Mutational analysis of an antibody Fv designed against a polyhydroxyalkanoic acid system protein

The target was a polyhydroxyalkanoic acid system family protein from Candidatus Accumulibacter, or possibly one domain of it.

Target sequence: MSDIIIRRQHGKSLAEARASAEHMASELNEEFDLSYHWDGDVMRFKRPGVAGDLSVDDQQVALNIRLGFLLFALKPTIEREIHRFFDENFPS

The site comprised a largely hydrophobic helical segment, F69 to L74, and a neighbouring surface of strands and loops formed by K46 to A51 and R66 to G68, together with D33. The binder was an antibody Fv, whose residues are labelled VH or VL and numbered sequentially along each chain.

Starting design: VH: EVQLQQSGPELVKPGASVKISCKASGYNLTNDTMNWVKQSHGKNLEWIGLIYLLNGLTRYNQKFKGKATLTVDKSSRTAYMELLSLTSEDSAVYYCARLNVIDIDNMVWGAGTTVTVSS VL: DIQMTQTTSSLSASLGDRVTISCRASQDVYLELHWYQQKPDGTVNLLIFYVSKLHSGVPSRFSGSGSGTDYSLTISNLEQEDIATYFCQQNFYSQMTFGGGTKLEIK

Predicted structure:
Amino acid sequence: MSDIIIRRQHGKSLAEARASAEHMASELNEEFDLSYHWDGDVMRFKRPGVAGDLSVDDQQVALNIRLGFLLFALKPTIEREIHRFFDENFPS
Amino acid sequence: EVQLQQSGPELVKPGASVKISCKASGYNLTNDTMNWVKQSHGKNLEWIGLIYLLNGLTRYNQKFKGKATLTVDKSSRTAYMELLSLTSEDSAVYYCARLNVIDIDNMVWGAGTTVTVSS
Amino acid sequence: DIQMTQTTSSLSASLGDRVTISCRASQDVYLELHWYQQKPDGTVNLLIFYVSKLHSGVPSRFSGSGSGTDYSLTISNLEQEDIATYFCQQNFYSQMTFGGGTKLEIK
């Protein structure tokens, strides 16, 4: 089950949305050591205690994150940081 | 440097209860948990539960619900575990271990408290 | 409930040997896999965290590897001080679960 679910309309082409997702994932990898790979139109990512996927279609981007038992107490902080990265890469 | 001081050995009768302690020499209360681990016969390690040191929230292994109660006294930096209705199966070494949920490298174990249940 | 299995309960090796201790999880633990060393006197210390990261002060002859459900701890160039019992442990799910331990002895 996902602990953090974020959906956002992106207003881009699919190619542009995928590029923005790739850029965001690159920033998360650099800042938080969050590795990722694409499985079709779904990005899979993880680091110790965090696992998730990000799906992209021609209208929206959707993020699902599962947090390890000990990190759940930090959920509000983690979710706020995720929204910051989304705002930077998928501005409305 | 964080060190954990556990209370001394306990010899108790079946049916009684015991309360053992674990005092820390220095806590970062934010994100710190005190974990309790049972070791039977010098072999298996079983996690009993944890308590968040900042707010006293607890998590238990379902196996130990009703057997163990975890508390913390923030003013004395001391965590406690009470074991109820003791039987010979409760004879074990009990460890406390401090774990910061965002910095696992900072983990520290106590030396253990031996509890012996005998008639 | 997640199960952590160390199929080898005891292991004898010679000084200087390369030793590998295995740990299998019943499901993916999402890199929340750690190793502990318990010395004969009962002292327990963190050895490796997050699969492969050495705890501060741990000699470089210790290494960890694995992913998904299969993990291992390797000790190269075995030394006398490495006599201990080694436990794997996961803490991703709603409880922490230890493997049954592997006792390492020197021949």
């Amino acid at each position: 089950m996902s602990d953090i679910i974020i959906r956002r309309q992106h207003g881009k082409s699919l190619a542009e949305a995928r590029a923005s997702a790739e850029h965001m994932a690159s920033e998360l990898n650099e800042e938080f050591d969050l590795s990722y790979h694409w499985d079709g139109d779904v990005m899979r990512f993880k680091r110790p205690g965090v696992a998730g996927d990000l799906s992209v279609d021609d209208q929206q981007v959707a993020l699902n994150i599962r947090l390890g038992f000990l990190l759940f107490a930090l959920k509000p902080t983690i979710e706020r940081e995720i929204h910051r990265f989304f705002d930077e890469n998928f501005p409305s | 440097e964080v060190q954990l001081q556990q209370s001394g050995p306990e010899l108790v009768k079946p049916g009684a209860s015991v309360k053992i302690s674990c005092k820390a020499s220095g806590y970062n209360l934010t994100n710190d948990t005190m974990n309790w681990v049972k070791q039977s016969h010098g072999k298996n390690l079983e996690w009993i539960g944890l308590i968040y040191l900042l707010n006293g929230l607890t998590r238990y292994n379902q196996k130990f619900k009703g057997k163990a109660t975890l508390t913390v006294d923030k003013s004395s930096r001391t965590a406690y575990m009470e074991l109820l209705s003791l039987t010979s199966e409760d004879s074990a070494v009990y460890y406390c271990a401090r774990l910061n949920v965002i910095d696992i490298d900072n983990m520290v174990w106590g030396a253990g408290t031996t509890v012996t249940v005998s008639s | 409930d997640i199960q952590m299995t160390q199929t080898t309960s005891s292991l004898s090796a010679s000084l200087g040997d390369r030793v590998t201790i295995s740990c299998r999880a019943s499901q993916d633990v999402y890199l929340e896999l750690h190793w502990y060393q318990q010395k004969p006197d009962g002292t327990v210390n963190l050895l490796i965290f997050y699969v492969s990261k050495l705890h501060s002060g741990v000699p470089s002859r210790f290494s960890g590897s694995g992913s998904g459900t299969d993990y291992s701890l390797t000790i190269s160039n075995l030394e006398q001080e490495d006599i201990a019992t080694y436990f794997c442990q996961q803490n991703f799910y709603s409880q922490m679960t230890f493997g049954g331990g592997t006792k390492l002895e020197i021949k």

Each mutant was compared with the parent sequence, meaning the best design at that point. All structures and effects described here came from computation, and none was measured in the laboratory.

1. The first mutant combined L to E at position 50 of VH with Y to Q at position 93 of VL. VH L50 had rested against target F69, while VL Y93 had only grazed target R66 and F69. The pair was predicted to be deleterious and was dropped. The complex could not be modelled with confidence. A charge beside the target's phenyl ring was a plausible cause, although the two mutations were not separated.

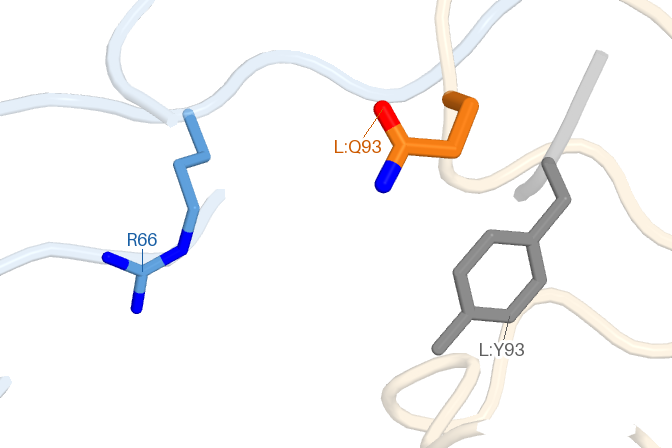
VL Y to Q at position 93 near target R66, with the old side chain in gray, the new one in orange and the target in blue. Dashes in these pictures mark polar contacts in a single prediction; the text goes by what most predictions agree on, which may be fewer bonds.

2. Three mutations were made together: L to E at position 57 and V to M at position 101 of VH, and Y to V at position 30 of VL. VH L57 had made no consistent contact, VH V101 had touched target L70, and VL Y30 had touched target A51. The combination was predicted to be beneficial and became the parent sequence. VH E57 remained disengaged and VH M101 kept the L70 contact. VL V30 lay against target K46, V50 and A51 and formed a backbone hydrogen bond with G49, while target K46 gained a salt bridge with VL D28 and a contact with VL L31. The smaller valine may have let its loop approach the strand, but this mutant alone could not assign the credit.

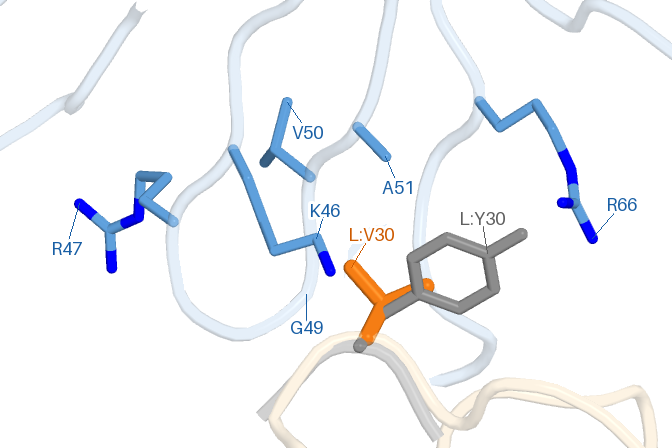
VL Y to V at position 30, with target K46, G49, V50 and A51.

3. The mutation F to W at position 92 of VL enlarged a ring that had contacted target G49, R66, L67 and G68, in a residue whose backbone hydrogen bonded to that of target F69. A deleterious effect was predicted, so the phenylalanine stayed. VL W92 kept the hydrogen bond and exchanged target R66 for V50 and A51. However, VL D28 and V30 lost their interactions with target K46, and V30 lost its hydrogen bond to target G49, suggesting that the indole displaced the adjacent loop in this background.

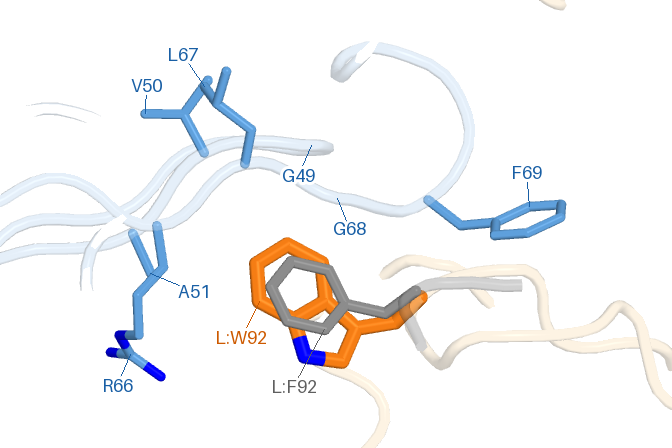
VL F to W at position 92, with target G49 to A51 and R66 to F69.

4. VL was next changed from E to M at position 32, where the glutamate had lain against target G49. This was predicted to be beneficial and was carried forward. The methionine covered target P48 as well as G49. Proline and glycine offer no side-chain partner for a carboxylate, so a flexible nonpolar residue probably suited this loop better.

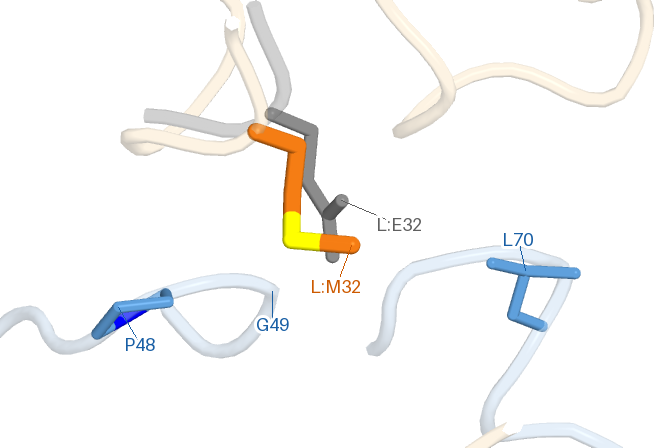
VL E to M at position 32, with target P48, G49 and L70.

5. This mutant paired N to S at position 91 with F to W at position 92, both in VL. N91 had contacted target L70, and F92 had covered target G49, L67 and G68. Predicted to be deleterious, the pair was set aside. Those contacts survived, VL W92 added target R66, and VH I102 reached target L74, but VL V30 no longer sat against target G49 and V50. Disturbance of that VL loop may again have outweighed the gains.

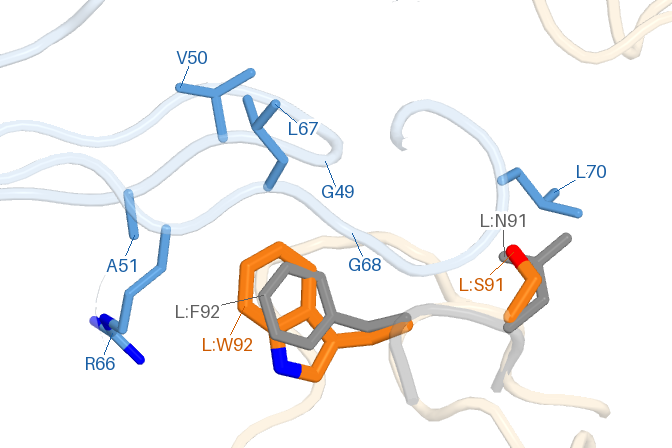
VL N to S at position 91 and F to W at position 92, with target G49, V50, R66 to G68 and L70.

6. The mutation M to K at position 96 of VL replaced a side chain that had touched target F69 and L70. It was predicted to be strongly deleterious and was discarded. No reliable arrangement of the complex emerged. Lysine resembles methionine in length, so the likely cost was burying a charge against two hydrophobic residues.

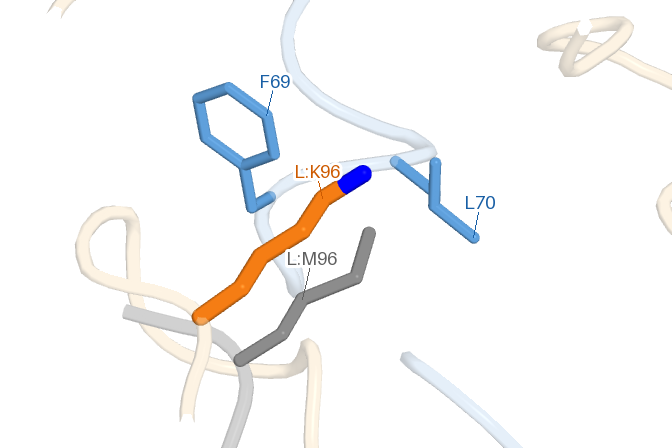
VL M to K at position 96, with target F69 and L70.

7. Two aromatic residues were introduced into VH, by N to W at position 31 and I to F at position 102. N31 had brushed target L74, and I102 had lightly touched target L71 and L74. The predicted effect was strongly deleterious, and neither was retained. The modelled complex was too uncertain to interpret. One or both rings may have been too bulky to fit beside the helix.

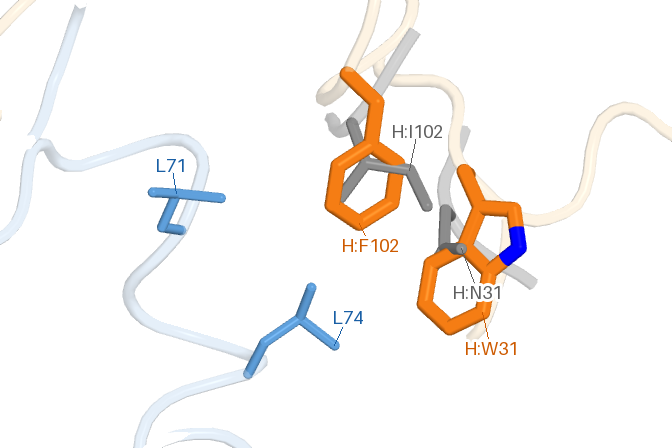
VH N to W at position 31 and I to F at position 102, with target L71 and L74.

8. The mutation V to Y at position 30 of VL restored the starting residue. The valine had contacted target G49, V50 and A51. The reversion was predicted to be deleterious, and valine remained. Tyrosine kept the A51 contact and the backbone bond to G49, and added a hydrogen bond to target R66, but gave up the packing on G49 and V50. VL L31 also lost target K46, and VL N91 lost target L70. This isolated a preference for valine, probably reflecting a closer fit to the strand.

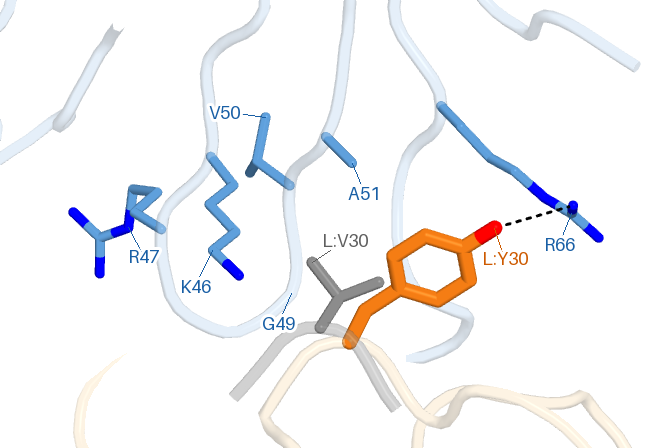
VL V to Y at position 30, with target K46, G49, V50, A51 and R66.

9. In VH, L to P at position 99 altered a residue that had leaned on target L70. The prediction was deleterious, leaving the parent sequence in place. Proline made no lasting contact, and VH W47 and Y52 lost target F69 and A73, respectively. Its short ring and constrained backbone may have both removed a hydrophobic contact and shifted the helix against VH.

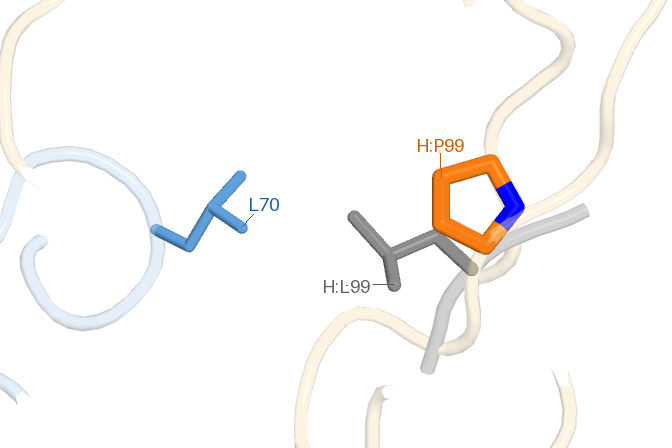
VH L to P at position 99, with target L70.

10. This mutant carried T to A at position 58 and M to V at position 101 of VH, with F to W at position 92 of VL. VH T58 had no stable contact, VH M101 had skimmed target L70, L71 and A73, and VL F92 had covered target G49, L67 and G68. The set was predicted to be neutral and was not adopted. VH A58 stayed clear of the target, VH V101 met target L70, and VL W92 added target R66. Small or opposing effects could equally have explained the result.

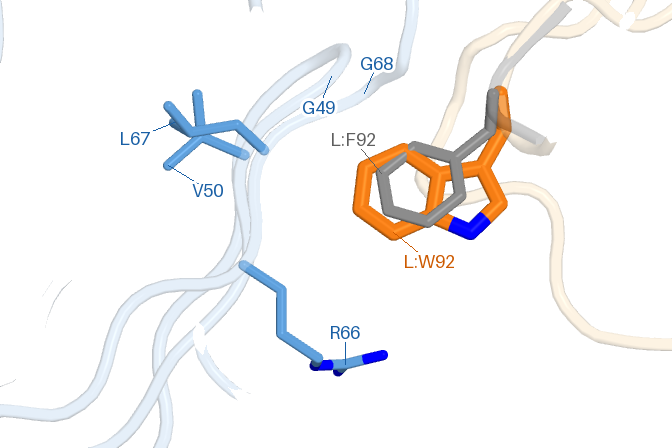
VL F to W at position 92, with target G49, V50 and R66 to G68.

11. VL received M to L at position 32 and S to N at position 94. M32 had covered target P48 and G49, whereas S94 had only just reached target F69. A neutral effect was predicted, and the parent sequence stood. Both new residues reproduced the old contacts, although VL N91 lost target L70. Leucine thus appeared to be an adequate nonpolar substitute at position 32.

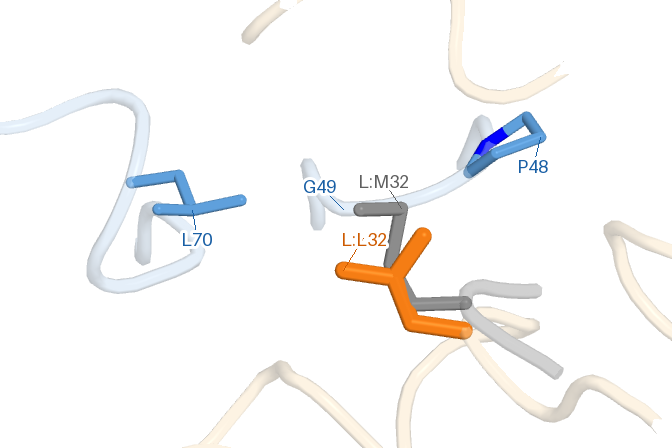
VL M to L at position 32, with target P48, G49 and L70.

12. The mutation L to I at position 31 of VL changed the branching of a residue lying along target K46, R47 and P48. It was predicted to be neutral and was not kept. Isoleucine touched the same residues, and VH M101 gained target L74. This stretch of the target seemed to accept either isomer.

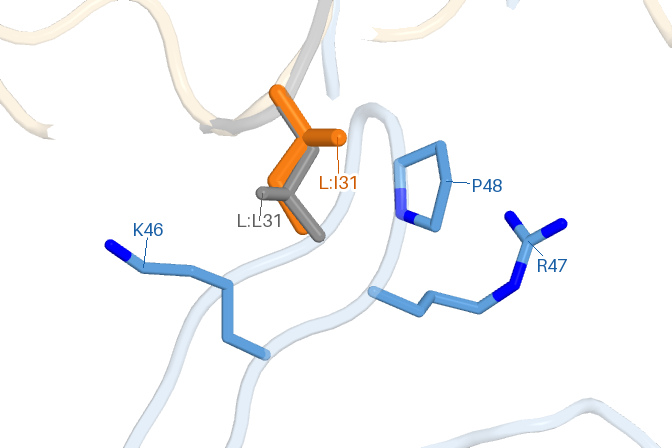
VL L to I at position 31, with target K46, R47 and P48.

13. In VH, L to A at position 50 shortened a side chain that had supported target F69. This was predicted to be deleterious, so leucine was retained. Alanine made no consistent contact with the target. As the mutation was made alone, it suggested that F69 needed nonpolar bulk here, which the earlier glutamate would also have supplied poorly.

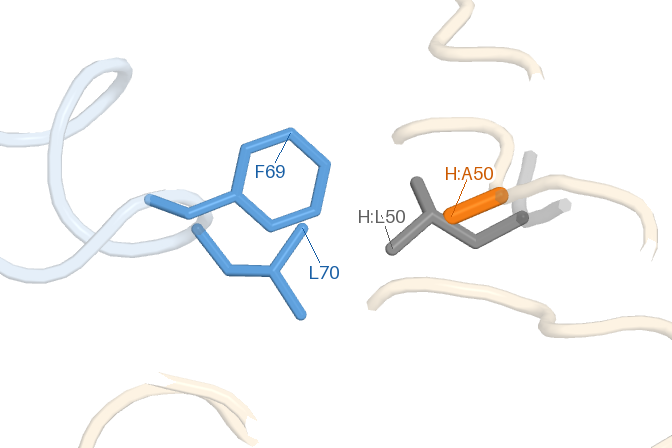
VH L to A at position 50, with target F69 and L70.

14. Two VL mutations were combined, F to W at position 92 and M to A at position 96. F92 had covered target G49, L67 and G68, and M96 had touched target F69 and L70. The pair was predicted to be beneficial and entered the parent sequence. VL W92 added target R66 and kept its backbone bond to F69, while VL A96 only grazed F69 and VL N91 lost L70. In VH, Y52 gained a hydrogen bond to the target F69 backbone, L54 reached target A73, and M101 engaged target L71. Space freed by alanine may have accommodated the tryptophan and let the helix settle toward VH. That would explain why earlier tryptophan mutants brought no gain, but alanine was never tested alone.

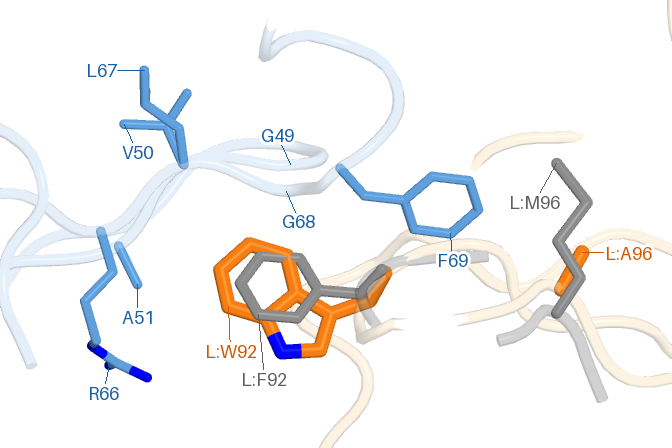
VL F to W at position 92 and M to A at position 96, with target G49 and R66 to F69.

15. This mutant joined N to F at position 55 of VH with M to T at position 32 of VL. VH N55 had made marginal contact with target A73, and VL M32 had covered target P48 and G49. The predicted outcome was strongly deleterious, and both were dropped. VH F55 found no stable partner, VL T32 scarcely reached P48 and G49, and the recently gained contacts of VH Y52, L54 and M101 disappeared. Threonine was probably too short and polar, though the phenylalanine may have contributed.

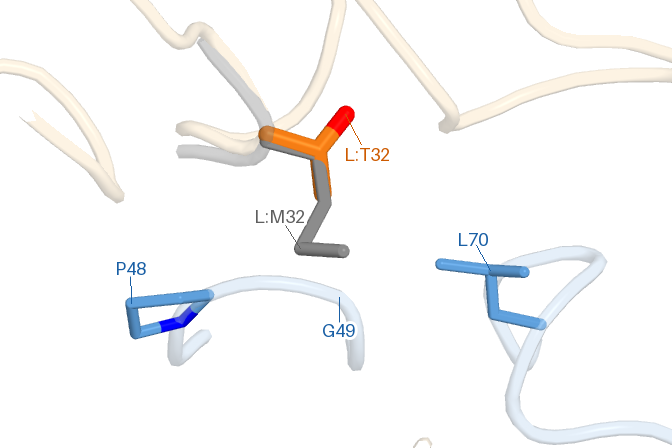
VL M to T at position 32, with target P48, G49 and L70.

16. The mutation L to A at position 50 of VH was combined with Y to L at position 93 and A to S at position 96 of VL. All three original residues had touched target F69, the VL pair only lightly. The mutant was predicted to be deleterious and was rejected. VL L93 formed a backbone hydrogen bond with F69, VL S96 remained marginal, and VL N91 regained target L70. However, VH A50 lost contact, and VH L54, M101 and I104 lost target A73, L71 and L70, respectively. Weaker support of the helix by VH was the likely cause, consistent with the single alanine mutant.

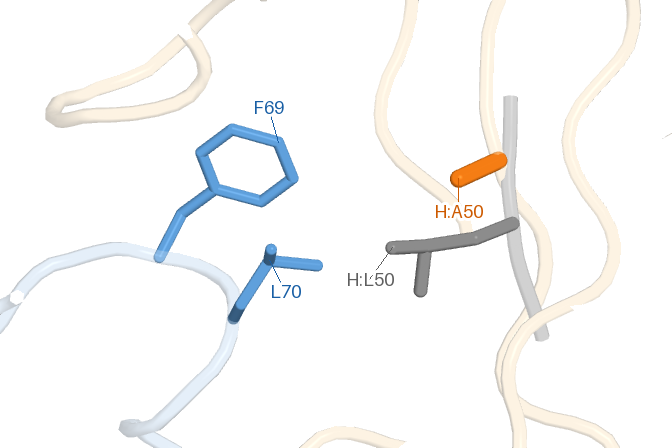
VH L to A at position 50, with target F69 and L70.

17. VL was changed from N to I at position 91, where the asparagine now lay against target F69. The mutation was predicted to be deleterious and was not retained. Isoleucine touched both F69 and L70, and target L70 gained VH T33 while losing VH I104. These contacts did not clearly explain the result.

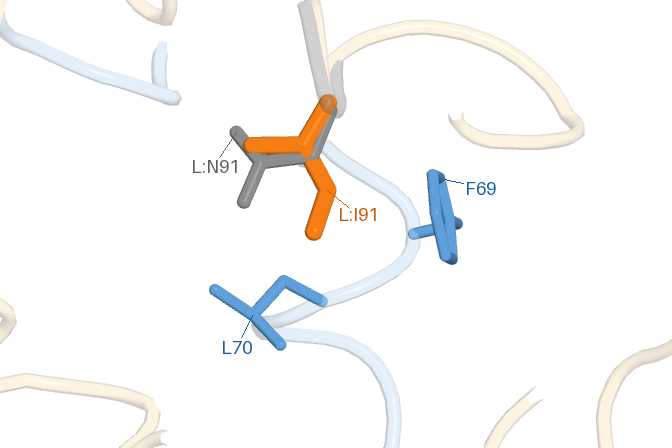
VL N to I at position 91, with target F69 and L70.

The best design was mutant 14, which differed from the start by E57 and M101 in VH and by V30, M32, W92 and A96 in VL. It was predicted to be far better than the starting design, and its interface was modelled with moderate confidence.

Final design: VH: EVQLQQSGPELVKPGASVKISCKASGYNLTNDTMNWVKQSHGKNLEWIGLIYLLNGETRYNQKFKGKATLTVDKSSRTAYMELLSLTSEDSAVYYCARLNMIDIDNMVWGAGTTVTVSS VL: DIQMTQTTSSLSASLGDRVTISCRASQDVVLMLHWYQQKPDGTVNLLIFYVSKLHSGVPSRFSGSGSGTDYSLTISNLEQEDIATYFCQQNWYSQATFGGGTKLEIK

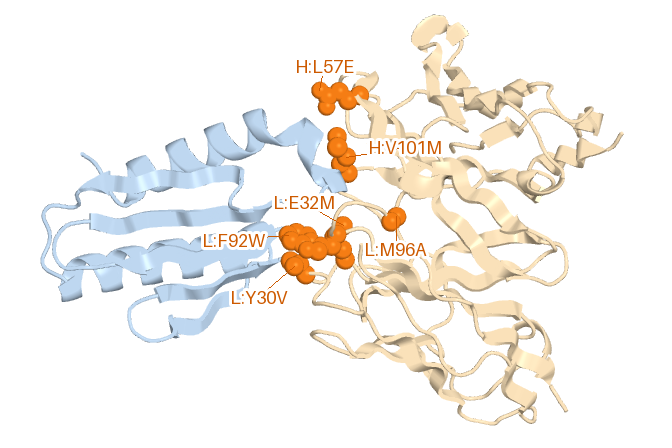
The final complex, with the target in pale blue, the binder in pale orange and side chains that differ from the start as orange spheres.

At the target helix, the predictions favored a largely hydrophobic cradle. Target F69 was held by VH W47, L50 and R59 and VL N91, and target L70 to L74 by VH N31, Y52, L54, L99, M101, I102 and I104. Leucine was preferred at VH 50 and 99, and asparagine over isoleucine at VL 91, so added hydrophobicity did not always help. Tryptophan at VL 92, bonded through its backbone to target F69, was favored only alongside alanine at VL 96.

Along target K46 to A51, the predictions favored aliphatic residues: a compact valine at VL 30, leucine or isoleucine at VL 31, and methionine or probably leucine at VL 32. They argued against lysine at VL 96, alanine at VH 50, proline at VH 99, tyrosine at VL 30 and glutamate at VL 32. On the less direct evidence of combined mutations, they also disfavored glutamate at VH 50, threonine at VL 32, and new aromatic bulk beside target L71 to L74.